Designing a nanobody against rubredoxin

The target is rubredoxin from Azotobacter vinelandii: MSARFEGSYLGDATRLADDAVLECKICWQRYDPAEGDPVWQIPPGTPFAALPAHWRCPRCDGDREQFMVVDG

The starting nanobody (VHH) is: EVQLVESGGGLVQAGGSLRLSCAASGFTDDDDDFGWYRQAPGKQRVVVASIQDGDITNYPDSVKGRFTISRDNAKNTVYLQMNSLKPEDTAVYYCAKRYYYGGRSYYHWGQGTQVTVSS

The target site combines strand residues E23, C24, W28, R30 and M68 to V70 with loop residues F5, E6, K25 to C27, E35, R59 and D71. Numbering is sequential along each chain, and residues below belong to the binder unless marked as the target's. All structures and binding outcomes are computed estimates, not measurements. Each design is compared with its parent, the best so far.

1. Does G103F/S105V/Y106R/Y107H bind more tightly than the starting nanobody? Prediction: Yes, far more tightly, and it becomes the parent. The start has no reliable placement, but CDR3 now pairs with a target strand, F103 and V105 making backbone hydrogen bonds to V69 there, and V105 also to target D71. F103 rests against target Y9 and L10, and V105 against target M68 and V70. R106 forms a salt bridge with target D71, while H107 hydrogen-bonds to target E23 and R30. Nonpolar packing and complementary charge probably cooperate, though no substitution is isolated.

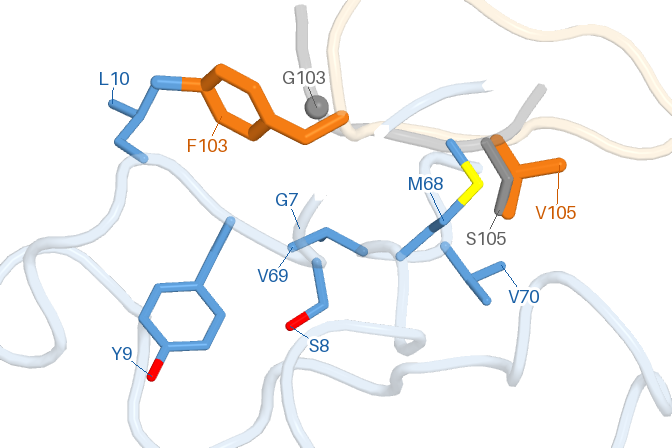
G103F and S105V near target Y9, L10 and M68 to V70, with old side chains gray, new ones orange and target residues blue. These views use one predicted model apiece and draw its polar contacts as dashes; the text goes by what most predictions agree on, which may be fewer bonds.

2. Should I prioritize Y101E/R104M when choosing binders to make? Prediction: No, binding falls, and the parent stays. M104 keeps arginine's packing against target V69 and D71, but E101 loses tyrosine's hydrogen bond and packing with target D71, plausibly because two carboxylates repel. F103 also loses its backbone bond to target V69.

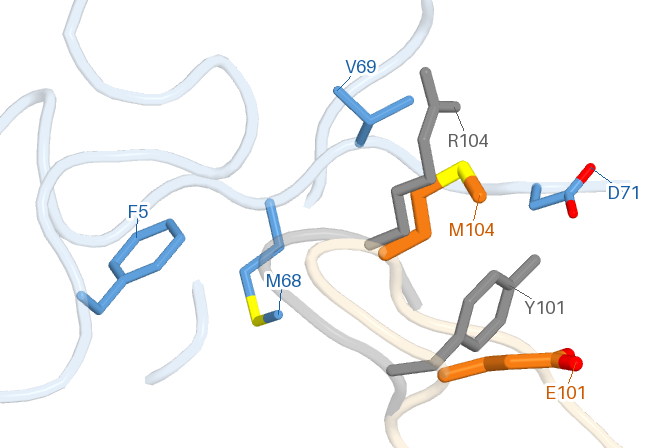
R104M and Y101E near target F5, M68, V69 and D71.

3. Is binding stronger or weaker with N58H/F103G/R106K? Prediction: Weaker, so the parent is kept. G103 retains the backbone bond but has no ring to lay against target Y9 and L10. K106, although still positive, touches target D71 without the salt bridge. These losses seem to outweigh the new contacts of H58, in CDR2, with target I26.

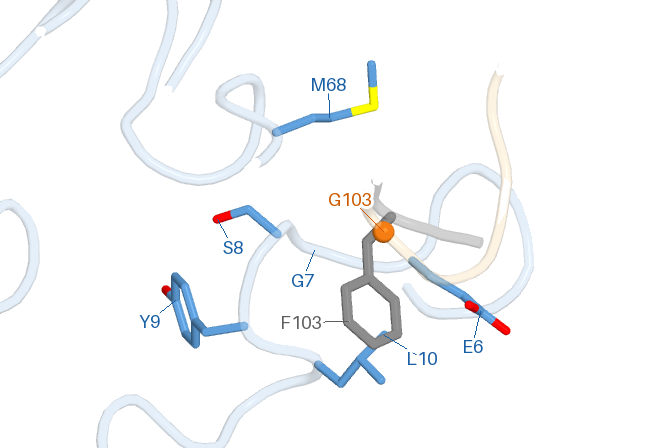
F103G near target Y9, L10 and M68.

4. Is Y101N/G102N/R106N/H107Q an improvement on the parent? Prediction: No, a large step backward, and it is discarded. The binder can no longer be placed with confidence. Removing the side chains that bond to target D71, E23 and R30 all at once may leave CDR3 too few polar anchors.

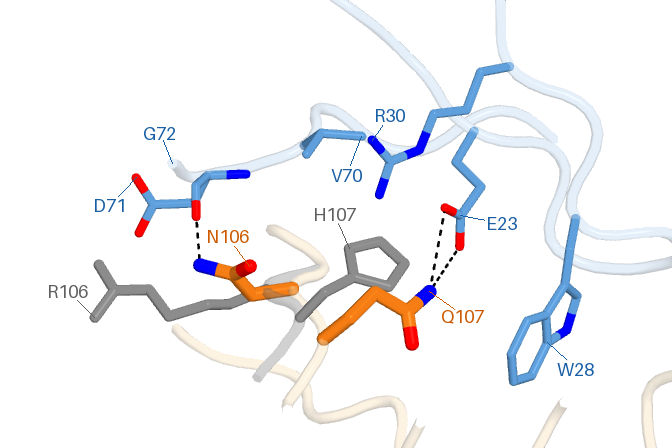
H107Q and R106N with target E23, R30 and D71.

5. How would you characterise the outcome of Y100I/R104I? Prediction: Improved binding, making this the new parent. In CDR3, I100 keeps tyrosine's contact with target M68 and adds target K25, while I104 touches target D71 but no longer target V69. Elsewhere, R98 gains packing against target M68, and R106 against target D71. Compact branched side chains may help the loop settle, but the credit belongs to the pair.

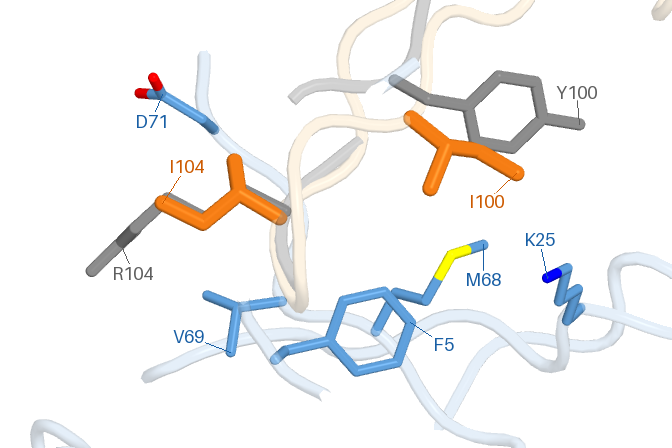
R104I and Y100I near target K25, M68, V69 and D71.

6. If Q52L/F103Y is introduced, does binding drop? Prediction: Yes, sharply, and the parent stands. In CDR2, Q52 hydrogen-bonds to target W28 and the backbone of target K25; leucine offers only nonpolar contact with target I26 and W28. Y103 keeps phenylalanine's contacts and adds a hydrogen bond to target S8. The lost glutamine bonds are a likely cause, although framework Y37 also loses its bond to target E23.

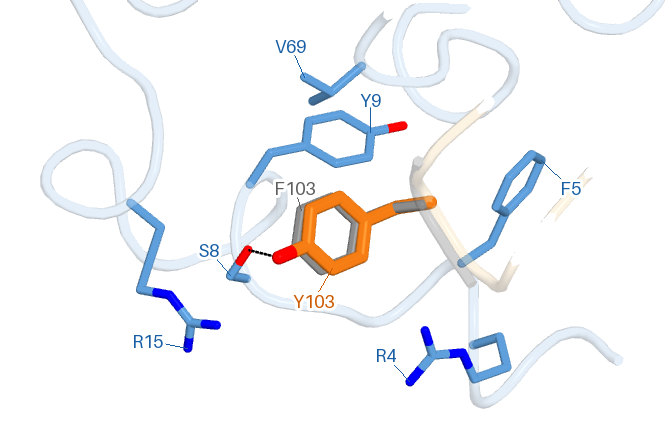
F103Y near target S8, Y9 and V69.

7. Does R98W/G102F bind more tightly than the parent? Prediction: No, far less tightly, and it is set aside. No dependable binding arrangement remains. In the parent's CDR3, R98 forms a salt bridge with target E23, bonds to the backbone of target C24 and K25, and lies against target K25, W28 and M68. Tryptophan cannot reproduce that charged network. G102 has no lasting contact, but a bulky ring there might distort the loop.

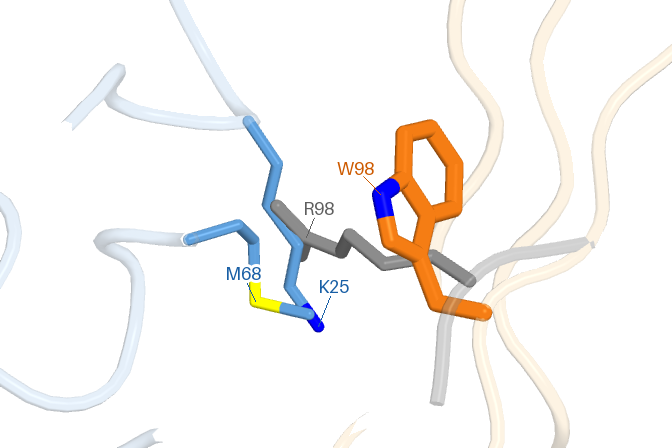
R98W near target K25 and M68, with the old binder laid onto the new pose.

8. Does F34M/I56G/T57I deserve priority? Prediction: No particular reason; binding is about unchanged, and the parent stays. Position 34 in CDR1 only grazes target W28 with either side chain, and CDR2 positions 56 and 57 make no consistent contact before or after. Losing the packing of R98 on target M68 and F103 on target Y9 carries no evident cost.

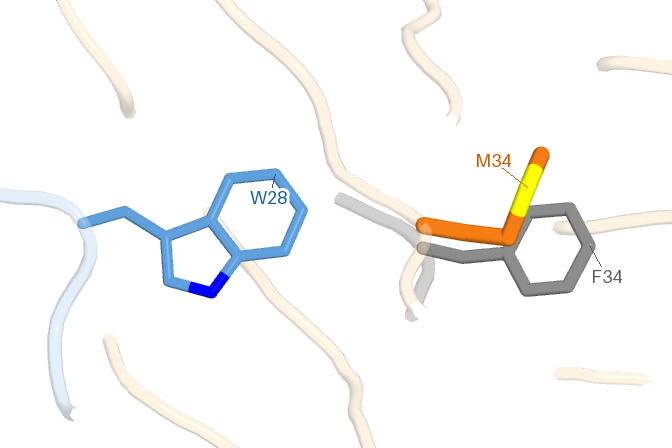
F34M beside target W28.

9. Which word fits the binding of D32Y/F34M/Y99D, stronger or weaker? Prediction: Stronger, and all three substitutions are carried forward. Positions 32 in CDR1 and 99 in CDR3 have no stable target contact in either form, and M34, like phenylalanine, merely brushes target W28. The contacts do not explain this gain.

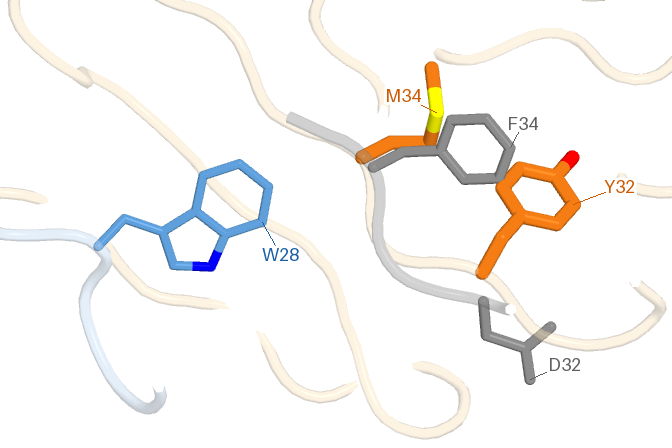
F34M and D32Y with target W28.

10. Does D30S/Q52N/D53N/V105A improve on the parent? Prediction: No, it is a step backward and is not kept. N52, one carbon shorter than glutamine, loses the bonds to target K25 and W28, suggesting that reach matters as well as polarity. A105 preserves the backbone pairing and touches target M68, but loses target V70. Positions 30 and 53 have no regular target partner either way.

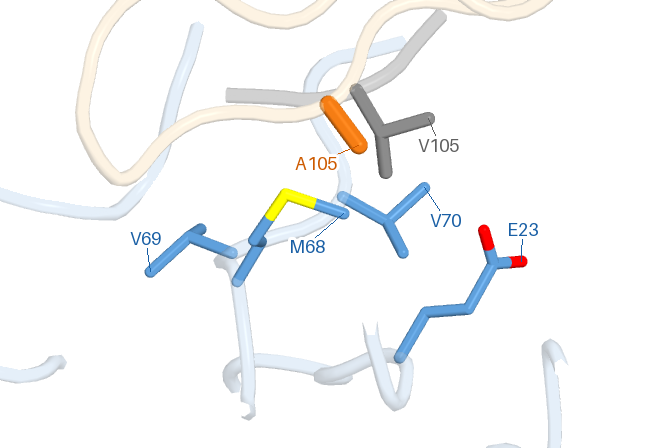
V105A near target E23, M68, V69 and V70.

11. What is the binding outcome of M34Y/G35V/R98T/R106Y? Prediction: Greatly impaired binding, so the parent remains. The binder has no convincing position on the target. Both arginines that pair with target E23 and D71 become neutral, which probably matters on this acidic surface. Added bulk at positions 34 and 35, near target W28, may contribute.

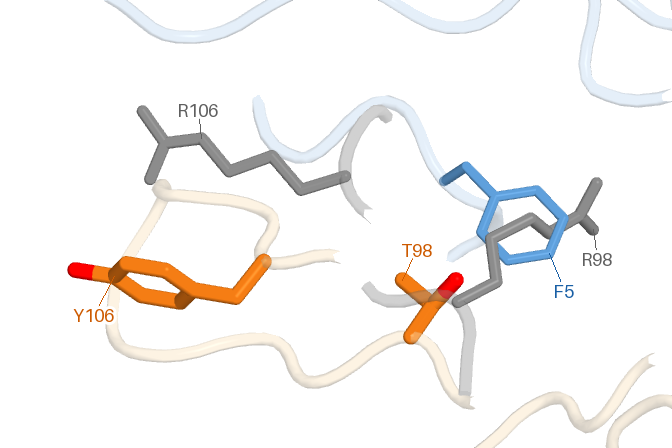
R98T and R106Y with target F5, the old binder superimposed on the new pose.

12. Suppose D55G/V105A is introduced: does binding fall? Prediction: Yes, steeply, and neither substitution is kept. Position 55 makes no persistent contact in either form. Alanine again gives up target V70, and Q52, though unchanged, loses its bonds to target K25 and W28. A new bond from H107 to target R30 apparently cannot compensate.

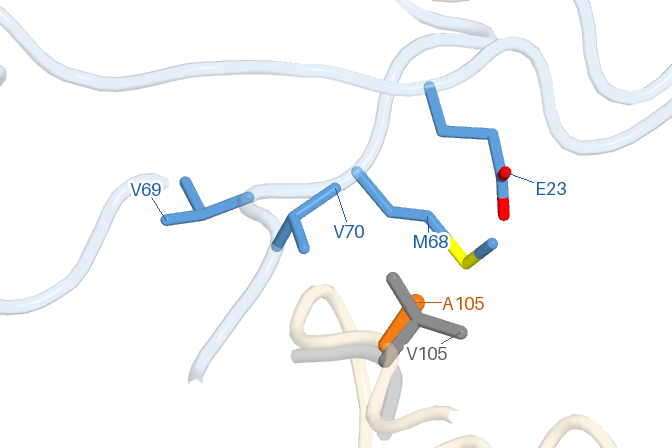
V105A beside target M68, V69 and V70.

13. Does G35F/S50A/N58W/F103D hold the target more tightly than the parent does? Prediction: No, much less tightly, and the parent is retained. F35, A50 and W58 all meet target W28, while D33, Y37 and V47 lose it, suggesting that the new rings displace existing packing. D103 trades phenylalanine's contacts, with target F5 and E6 in this parent, for contact with target S8 and bonds to the backbone of target Y9 and L10. Either region could be responsible.

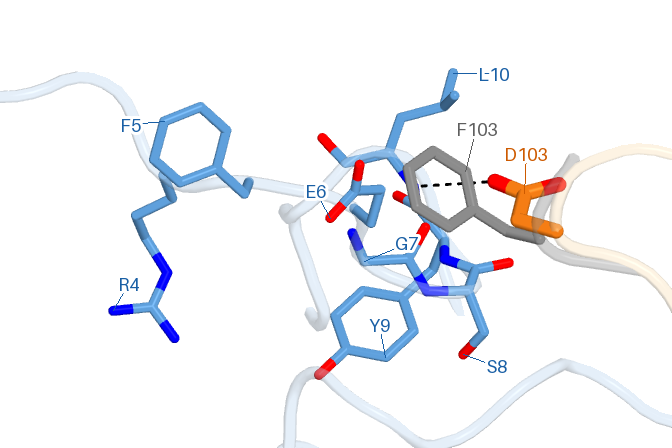
F103D near target F5, E6, S8, Y9 and L10.

14. Should D33Y/I100Q be made ahead of the parent? Prediction: No, deprioritize it; binding falls a long way. Position 33 in CDR1 still touches target W28, and position 100 still touches target M68. The harm may be indirect, since Q52 loses its hydrogen bonds and R98 loses its packing against target M68.

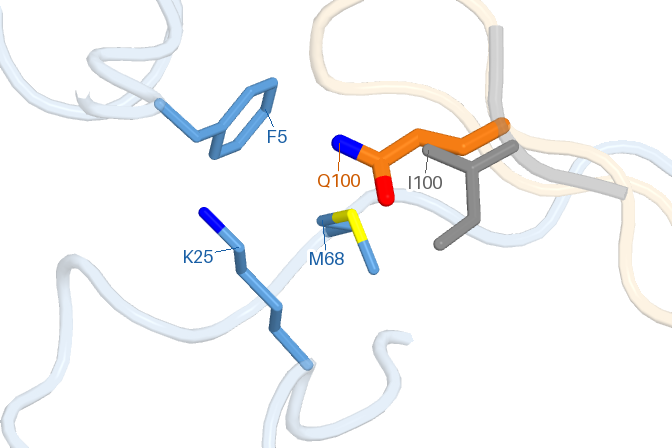
I100Q near target F5, K25 and M68.

15. Is S50I/N58V/I104R/H107N a stronger or weaker binder? Prediction: Much weaker, leaving the parent in place. Restoring R104 regains target V69 but puts a positive charge near target R4, where repulsion is plausible. I50 adds contact with target C27 as V58 loses it, and N107 keeps the bond to target E23. V47 and Q52 also lose interactions with target W28, so the cause may be shared.

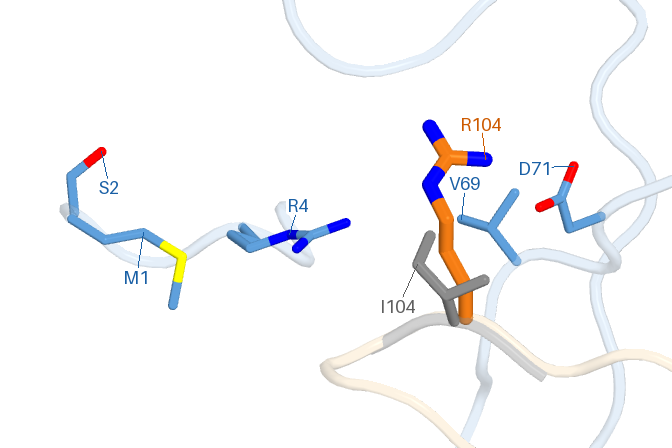
I104R near target R4, V69 and D71.

16. Would T57I/N58T/V105A be an improvement on the parent? Prediction: No, a step backward, and the parent stays. Position 57 still has no firm contact, and T58 touches target C27 as asparagine does. Alanine's loss of target V70 is the likeliest explanation, despite new packing by F103 and I104 against target D12.

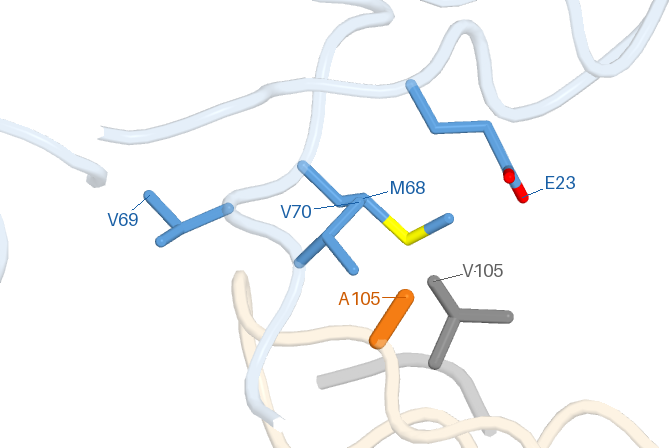
V105A with target E23 and M68 to V70.

The best overall is design 9: EVQLVESGGGLVQAGGSLRLSCAASGFTDDDYDMGWYRQAPGKQRVVVASIQDGDITNYPDSVKGRFTISRDNAKNTVYLQMNSLKPEDTAVYYCAKRDIYGFIVRHHWGQGTQVTVSS

It carries D32Y/F34M/Y99D/Y100I/G103F/R104I/S105V/Y106R/Y107H and is predicted to bind far better than the start, with moderate confidence in the modelled interface.

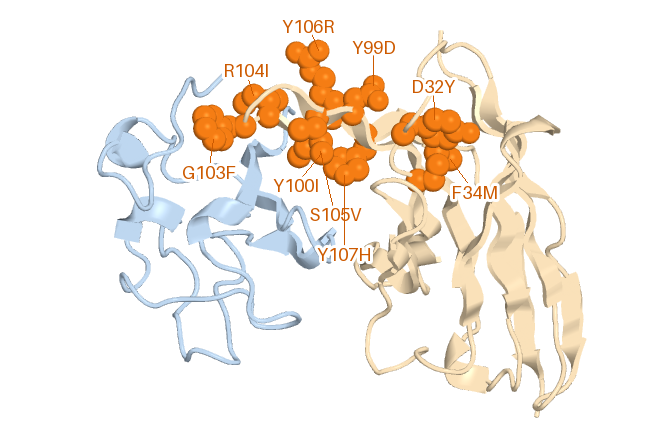
The final complex, with the target pale blue, the binder pale orange and side chains that differ from the start as orange spheres.

What does this target want from a binder? The predictions favor a CDR3 whose backbone pairs with target V69 and D71, supported by nonpolar side chains: I100, F103, I104 and V105. Valine at 105 spans target M68 and V70, and every design with alanine there fares worse, although that substitution never appears alone. Around this core, the predictions favor arginines at 98 and 106 for target E23 and D71, and a hydrogen-bonding residue such as histidine at 107.

The other focus is target W28, surrounded by D33, S50 and framework Y37 and V47. Here the predictions favor glutamine at 52, long and polar enough to bond to both that ring and the target K25 backbone. Framework Q44 and P60 extend the interface to target E35 and R59.

Because substitutions come in groups, the cautions are inferences: avoid removing the anchoring arginines, shortening residues 52 or 105, crowding target W28 with extra rings, or placing like charges near target D71 and R4.